Nanobody substitutions against a helix-turn-helix protein

An isoleucine on a helix of the target, a helix-turn-helix domain protein from Runella slithyformis, lies among the starting nanobody's aromatic and aliphatic side chains. Every structure and binding change here comes from computation, and none has been measured.

Target: MEDLSIKVRKLREVYGYSQESVAYQMGISQAAYSKKERGKTRFTFTCIETLAKVYELSFMELVSLSTQTLLIRAIEANKFDAAA

Starting nanobody: QVQLVETGGGLVQAGGSLRLSCAASGRTFSNYHMAWFRQAPGTEREFVALITNVGYTVYADSVKGRFVISRDNDKNMAYLQMNSLKSEDTAIYYCGAYLVGRDGRLYRGIKMDYWGQGTQVTVSS

Backbone model:
Amino acid sequence: MEDLSIKVRKLREVYGYSQESVAYQMGISQAAYSKKERGKTRFTFTCIETLAKVYELSFMELVSLSTQTLLIRAIEANKFDAAA
Amino acid sequence: QVQLVETGGGLVQAGGSLRLSCAASGRTFSNYHMAWFRQAPGTEREFVALITNVGYTVYADSVKGRFVISRDNDKNMAYLQMNSLKSEDTAIYYCGAYLVGRDGRLYRGIKMDYWGQGTQVTVSS
């Protein structure tokens, strides 16, 4: 089982999202969000639900699938289309 | 603006190795995540490997253990070391790059901002 704080941090970093942007979506301060990513405060059920929506995942996908699996799925979902 | 140029493609026998390079020009390279994709004729583009601006890596299952992505921020280069090559690795390989963090792109997913023109890799039996 992966540490959720580490998984969430890696998802955010690879997506290229800022802590400030994710915190805003969760309705908390950037400082409060940073504490969650560093493992200083826990993720509540509501926090996990909101994070799952940010990454277009279900609650169970976010908590159960590996960071690598989630990242590969996200990358493949945005397949390059030269004709865009 | 960032321009990406791939080099190092060519013909190689199965079981062999090849190293691809992606030279980036323009704005600050260290603000970009870098990735390699590939496309064989008649297929959709597929993900190969990604390296974040700080060195965290992600690999497609089909290449894990055989390919190694790396970067040199001082030289504005990304690399793909391809070992134990197979005929199914034959494709045009594309380097891609996307900006870290600044533009508020929630709900946009992971999309490359810039692409190279590609370099052909052909693996013969």

Numbering is sequential along each chain. Substitutions always belong to the binder, and each step is compared with the working design, the best so far.

How does p.His33Ile/p.Leu106Ser/p.Ile110Val affect binding?

Prediction: Improved binding, making this the working design. In CDR1, Ile33 keeps histidine's contact with target Val14 but loses its hydrogen bond to the Glu13 backbone. In CDR3, Ser106 gives up leucine's hold on the target patch around Tyr17, while Val110 retains target Val14, Tyr15 and Ile75 and adds Ala74. Binder Phe47, Thr52 and Tyr59 also gain contacts, suggesting better seating overall, though no single substitution can take the credit.

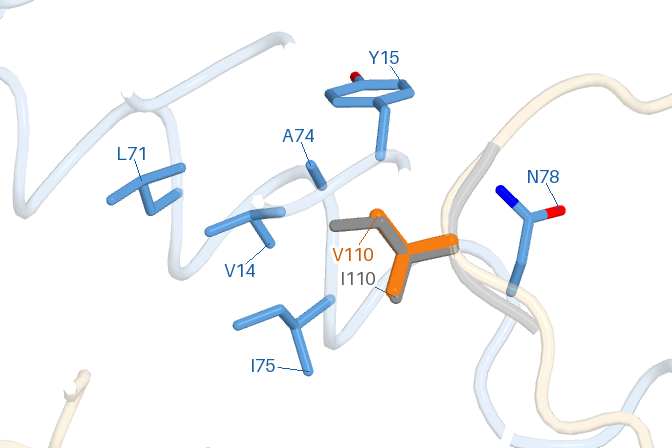
The p.Ile110Val site near target Val14, Tyr15, Ala74 and Ile75, with the old side chain gray, the new orange and target residues blue. These views use one predicted model apiece and draw its polar contacts as dashes; the text follows the consensus of the predictions, so the two can differ.

Does p.Thr52Ser/p.Tyr98Arg/p.Gly104Leu do anything to binding?

Prediction: Yes, it weakens it. In CDR2, Ser52 lacks threonine's methyl group and loses target Val14. In CDR3, Arg98 moves a hydrogen bond from the target's Val14 backbone to Tyr15's, and Leu104 covers target Tyr17, Ser21, Val22, Gln25 and Val54, a patch glycine hardly reached. Lost contacts with target Gln68 and Ile72 may outweigh that gain.

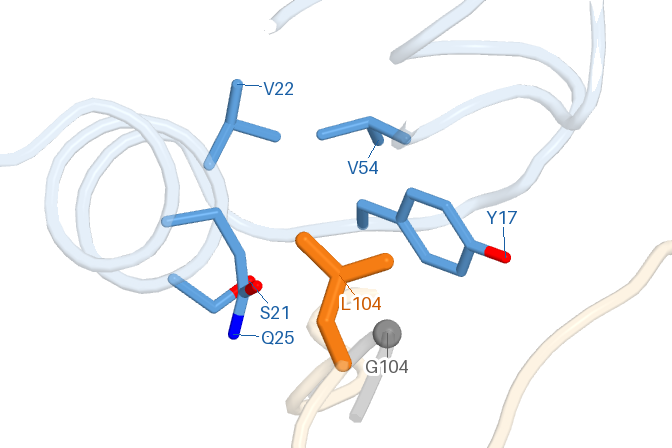
The p.Gly104Leu site with target Tyr17, Ser21, Val22, Gln25 and Val54.

How does p.Thr52Asp/p.Val58Ile/p.Asp103Glu rate as a modification?

Prediction: Very harmful, most likely. Asp52 trades contact with target Val14 for a salt bridge to Lys10, but sits near the like-charged Glu13, a plausible cost. Ile58 reaches target Val14 and Ile72 as well as Leu71, and Glu103 remains peripheral.

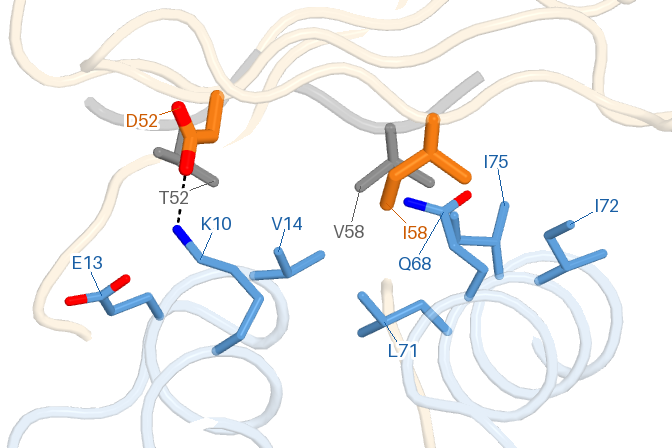
The p.Val58Ile/p.Thr52Asp sites with target Lys10, Glu13, Val14, Leu71 and Ile72.

What's the binding verdict on p.Gly109Arg/p.Val110Ile?

Prediction: Unfavorable, with weaker binding. Arg109 replaces a backbone hydrogen bond to target Tyr17 with a salt bridge to Glu56, and Ile110 keeps valine's partners while bonding to Asn78. However, framework Phe37 loses target Ile75 and Phe47 loses Glu76, so the added bulk may unseat the framework.

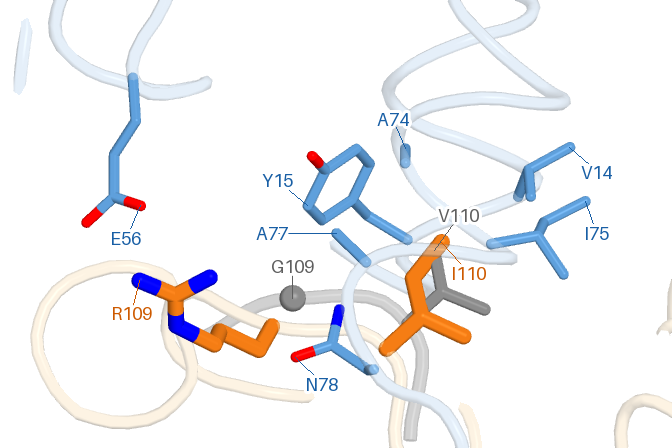
The p.Val110Ile/p.Gly109Arg sites with target Val14, Glu56, Ile75 and Asn78.

Is p.Gly101Thr/p.Arg102Leu at least as good as the working design?

Prediction: No, it falls far short, and the complex cannot be placed reliably. Both original CDR3 residues bond backbone to backbone with target Gly16, and Arg102 also engages Ser18 and Tyr17. The replacements may disturb this pairing, but the cause is uncertain.

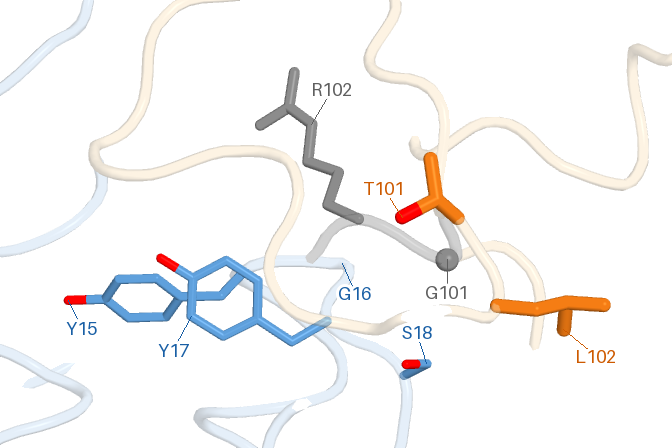
The p.Arg102Leu/p.Gly101Thr variant overlaid on the earlier pose, with target Tyr15, Gly16, Tyr17 and Ser18.

Could p.Val100Thr/p.Lys111Arg/p.Met112Tyr weaken the interaction?

Prediction: Yes, probably by a lot. Arg111 loses lysine's contact with target Asn78. Thr100, like valine, only grazes target Gly16, and Tyr112 merely brushes Ile75. Binder Phe37 loses target Ile75 and Ile33 loses Val14, suggesting a disturbed hydrophobic center.

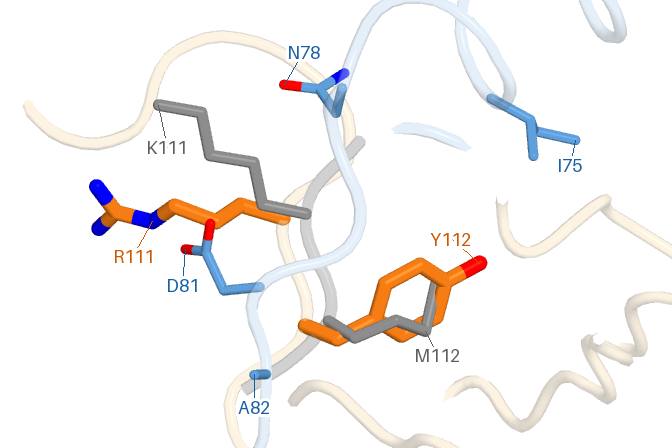
The p.Lys111Arg/p.Met112Tyr sites with target Ile75, Asn78, Asp81 and Ala82.

What binding outcome follows from p.Val54Phe/p.Tyr56Lys/p.Val110Leu?

Prediction: Severely impaired binding, with no dependable arrangement of the complex. Binder Val54 was marginal, but Tyr56 lay against target Lys10, Val14 and Leu71. Lysine there could repel Lys10, and leucine may fit Val110's hydrophobic niche poorly; neither idea is tested alone.

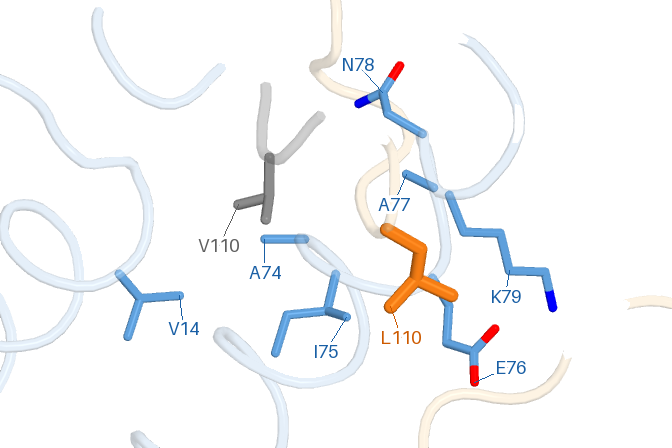
The p.Val110Leu variant overlaid on the earlier pose, with target Val14, Ala74, Ile75 and Asn78.

Does p.Tyr56Thr/p.Tyr98Arg/p.Gly104Leu change binding at all?

Prediction: Yes, it strengthens it, and all three are carried forward. Thr56 exchanges tyrosine's packing for a hydrogen bond to target Glu13. Arg98 again bonds to the target's Tyr15 backbone, and Leu104 again covers the Tyr17 patch, although binder Arg102 loses Gly16 and Tyr17. The same pair did worse alongside p.Thr52Ser, so the difference lies in keeping Thr52, gaining Thr56, or both.

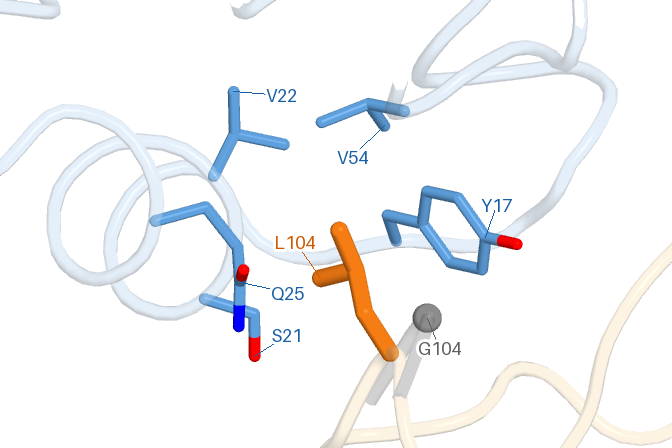
The p.Gly104Leu site facing target Tyr17, Ser21, Val22, Gln25 and Val54.

How should p.Thr56Val/p.Val58Thr/p.Leu104Ser be rated?

Prediction: Strongly harmful, most likely. Val56 has no hydroxyl to bond with target Glu13, and the more polar Thr58 keeps Leu71 but loses Ile75. Ser104 hydrogen-bonds to target Ser21 and Gln25 yet abandons Val22 and Val54. Those bonds apparently cannot repay the combined losses.

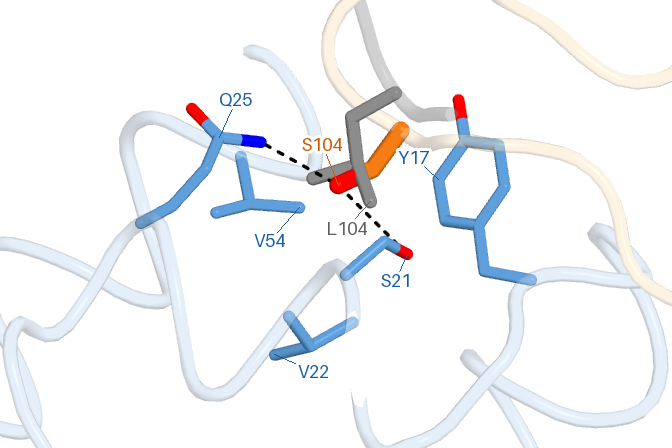
The p.Leu104Ser site with target Tyr17, Ser21, Val22, Gln25 and Val54.

What's the verdict on p.Thr56His/p.Arg98Lys?

Prediction: Unfavorable, with much weaker binding. His56 rests against target Lys10 instead of bonding to Glu13, and binder Val54 loses Glu13 too. Lys98 preserves the bond to the target's Tyr15 backbone, making position 56 the likelier cause.

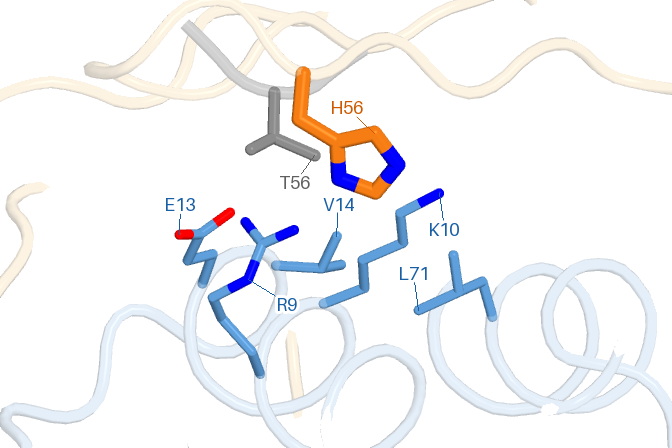
The p.Thr56His site with target Lys10, Glu13 and Val14.

Does p.Thr52Arg/p.Arg108Tyr clear the bar set by the working design?

Prediction: No, it misses by a wide margin and yields no trustworthy pose. Thr52 sat against target Glu13 and Val14, where arginine may be too large. Tyrosine at CDR3 position 108 also cannot reproduce arginine's salt bridge to target Glu56.

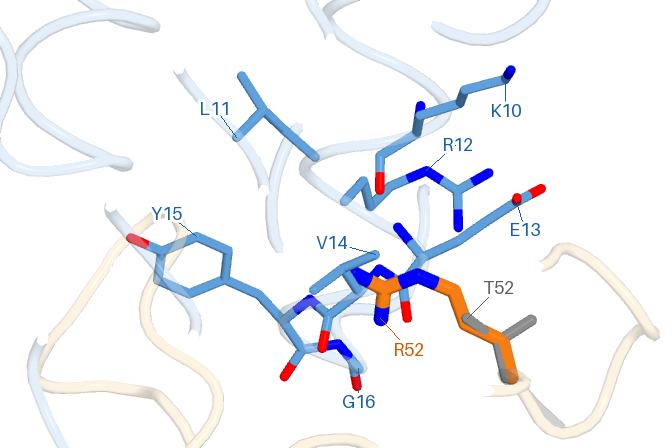
The p.Thr52Arg variant overlaid on the earlier pose, with target Lys10, Glu13 and Val14.

Could p.Gly101Asn/p.Tyr107Gly/p.Gly109Ala weaken binding?

Prediction: Unlikely; it should stay similar, and the working design stands. Asn101 keeps the backbone bond to target Gly16, and Ala109 adds contact with Ala77. Binder Tyr107 only skimmed target Tyr17, so its ring seems dispensable here.

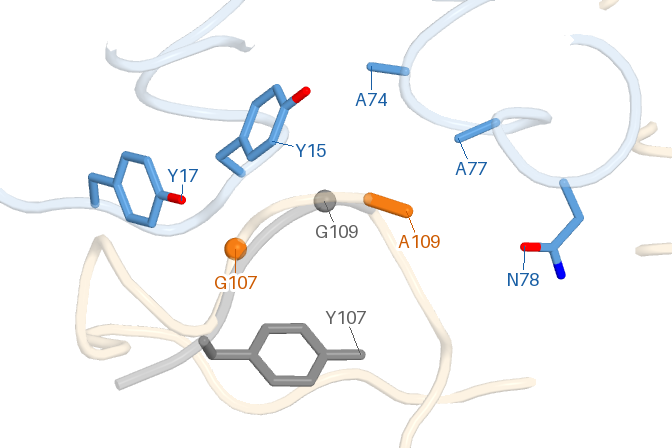
The p.Gly109Ala/p.Tyr107Gly sites with target Tyr17, Ala77 and Asn78.

How does binding respond to p.Thr56Ser/p.Asp103Pro/p.Arg105Pro?

Prediction: Essentially unchanged binding, so nothing is adopted. Ser56 preserves the hydrogen bond to target Glu13, supporting the idea that a small hydroxyl side chain suits this spot. Both prolines replace CDR3 residues with little or no target contact, and make little or none themselves.

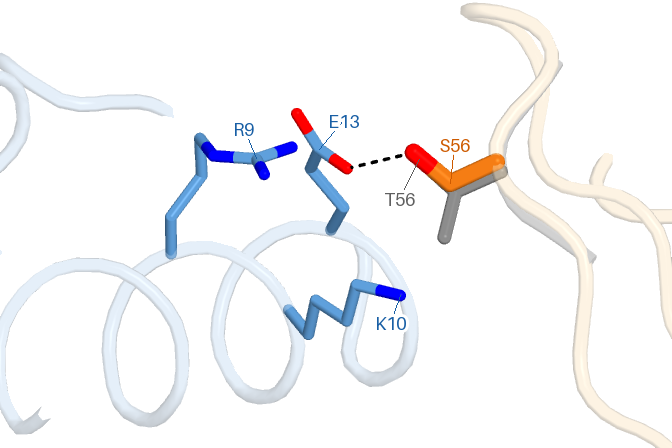
The p.Thr56Ser site with target Arg9, Lys10 and Glu13.

Does p.Tyr59Trp/p.Gly101Tyr/p.Val110Asp make a difference to binding?

Prediction: Yes, it weakens it greatly. Trp59 and Tyr101 keep their backbone bonds to target Gln68 and Gly16. Asp110, however, loses valine's whole hydrophobic niche, and binder Phe37 moves from target Ile75 to Phe80. The cost of burying a charge probably drives this rearrangement.

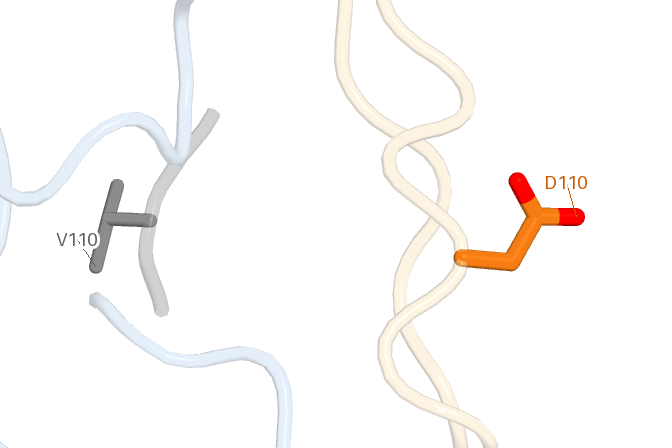
The p.Val110Asp site, with the old binder overlaid on the new pose and no target residue near enough to draw.

How does p.Tyr59Trp/p.Arg98His/p.Asp103Asn rate?

Prediction: Harmful, most likely. Trp59 and His98 retain the bonds to target Gln68 and Tyr15, and Asn103 makes only glancing contact. Binder Phe37 loses target Ile75, but other contacts appear, so the decline has no clear explanation.

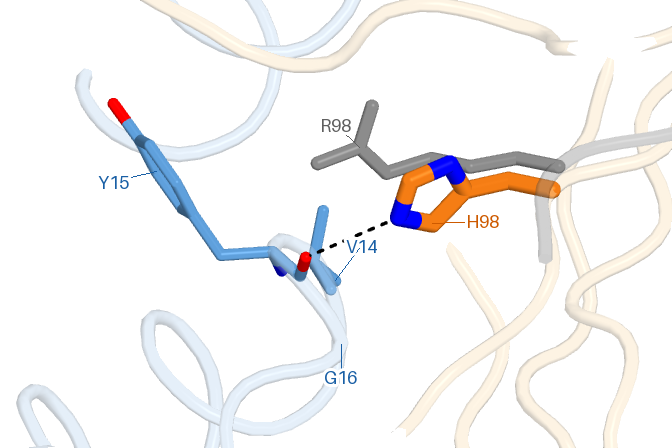
The p.Arg98His site with target Val14, Tyr15 and Gly16.

What's the binding verdict on p.Tyr32Leu/p.Gly101Arg?

Prediction: Favorable, with stronger binding, and both join the working design. Arg101 keeps the backbone bond to target Gly16 and adds contact with Tyr17, whose ring suits a long side chain. Binder Gly109 gains a backbone bond to target Glu56, while Ile33 loses Val14. CDR1 position 32 makes no lasting target contact before or after, though an indirect contribution remains possible.

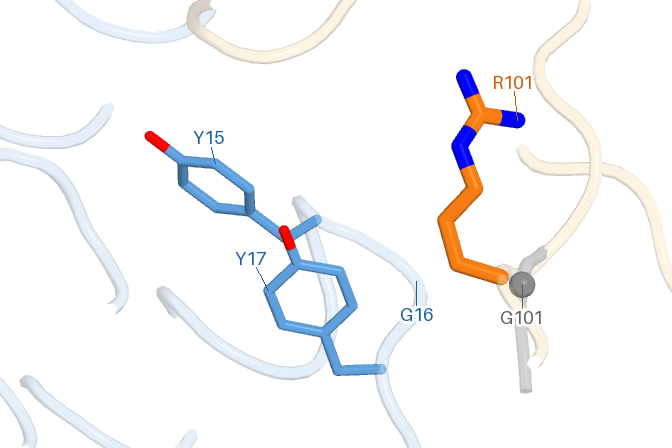
The p.Gly101Arg site with target Tyr15, Gly16 and Tyr17.

Does p.Thr52Ser/p.Arg102Ile/p.Gly109Gln at least match the working design?

Prediction: No, it falls short. Ser52 keeps target Glu13 but again loses Val14, and Ile102 loses the backbone bond to Ser21. Gln109 reaches target Ala77 and Asn78 while giving up the bond to Glu56. Any of these losses could contribute.

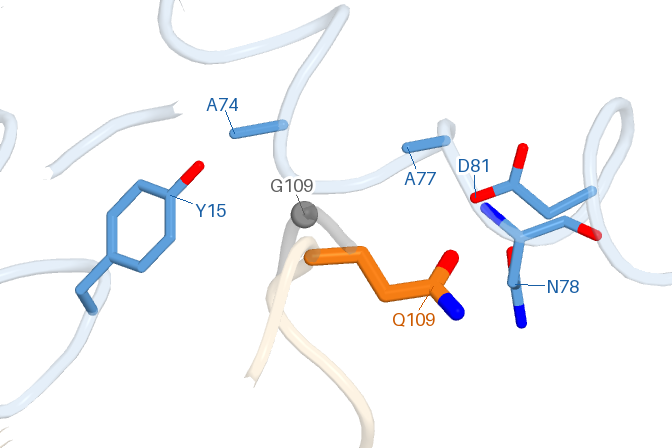
The p.Gly109Gln site with target Ala74, Ala77 and Asn78.

The best design overall carries p.Tyr32Leu/p.His33Ile/p.Tyr56Thr/p.Tyr98Arg/p.Gly101Arg/p.Gly104Leu/p.Leu106Ser/p.Ile110Val. It is predicted to bind far better than the start, with a confidently modelled interface.

Final nanobody: QVQLVETGGGLVQAGGSLRLSCAASGRTFSNLIMAWFRQAPGTEREFVALITNVGTTVYADSVKGRFVISRDNDKNMAYLQMNSLKSEDTAIYYCGARLVRRDLRSYRGVKMDYWGQGTQVTVSS

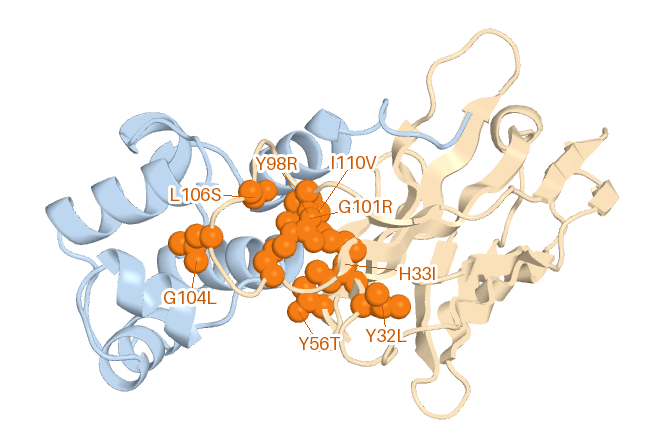
The whole final complex, target pale blue and binder pale orange, with side chains that differ from the start as orange spheres.

What does this target want from a binder?

The predictions favor hydrophobic cover for target Val14 and Ile75, supplied by binder Phe37, Phe47, Leu50, Val58 and Val110. Beside target Glu13, they favor threonine at binder position 52 and a small hydroxyl side chain at 56. In CDR3, they favor Arg98 bonding to the target's Tyr15 backbone, Arg101 pairing with Gly16 and lying against Tyr17, and Leu104 covering the patch around Val22.

Since substitutions always came in groups, the warnings are inferences. The predictions argue against charge at binder positions 52 and 110, side chains larger than alanine at 109, and changes that pull Phe37 off target Ile75. A new salt bridge does not appear to compensate for disturbed hydrophobic packing.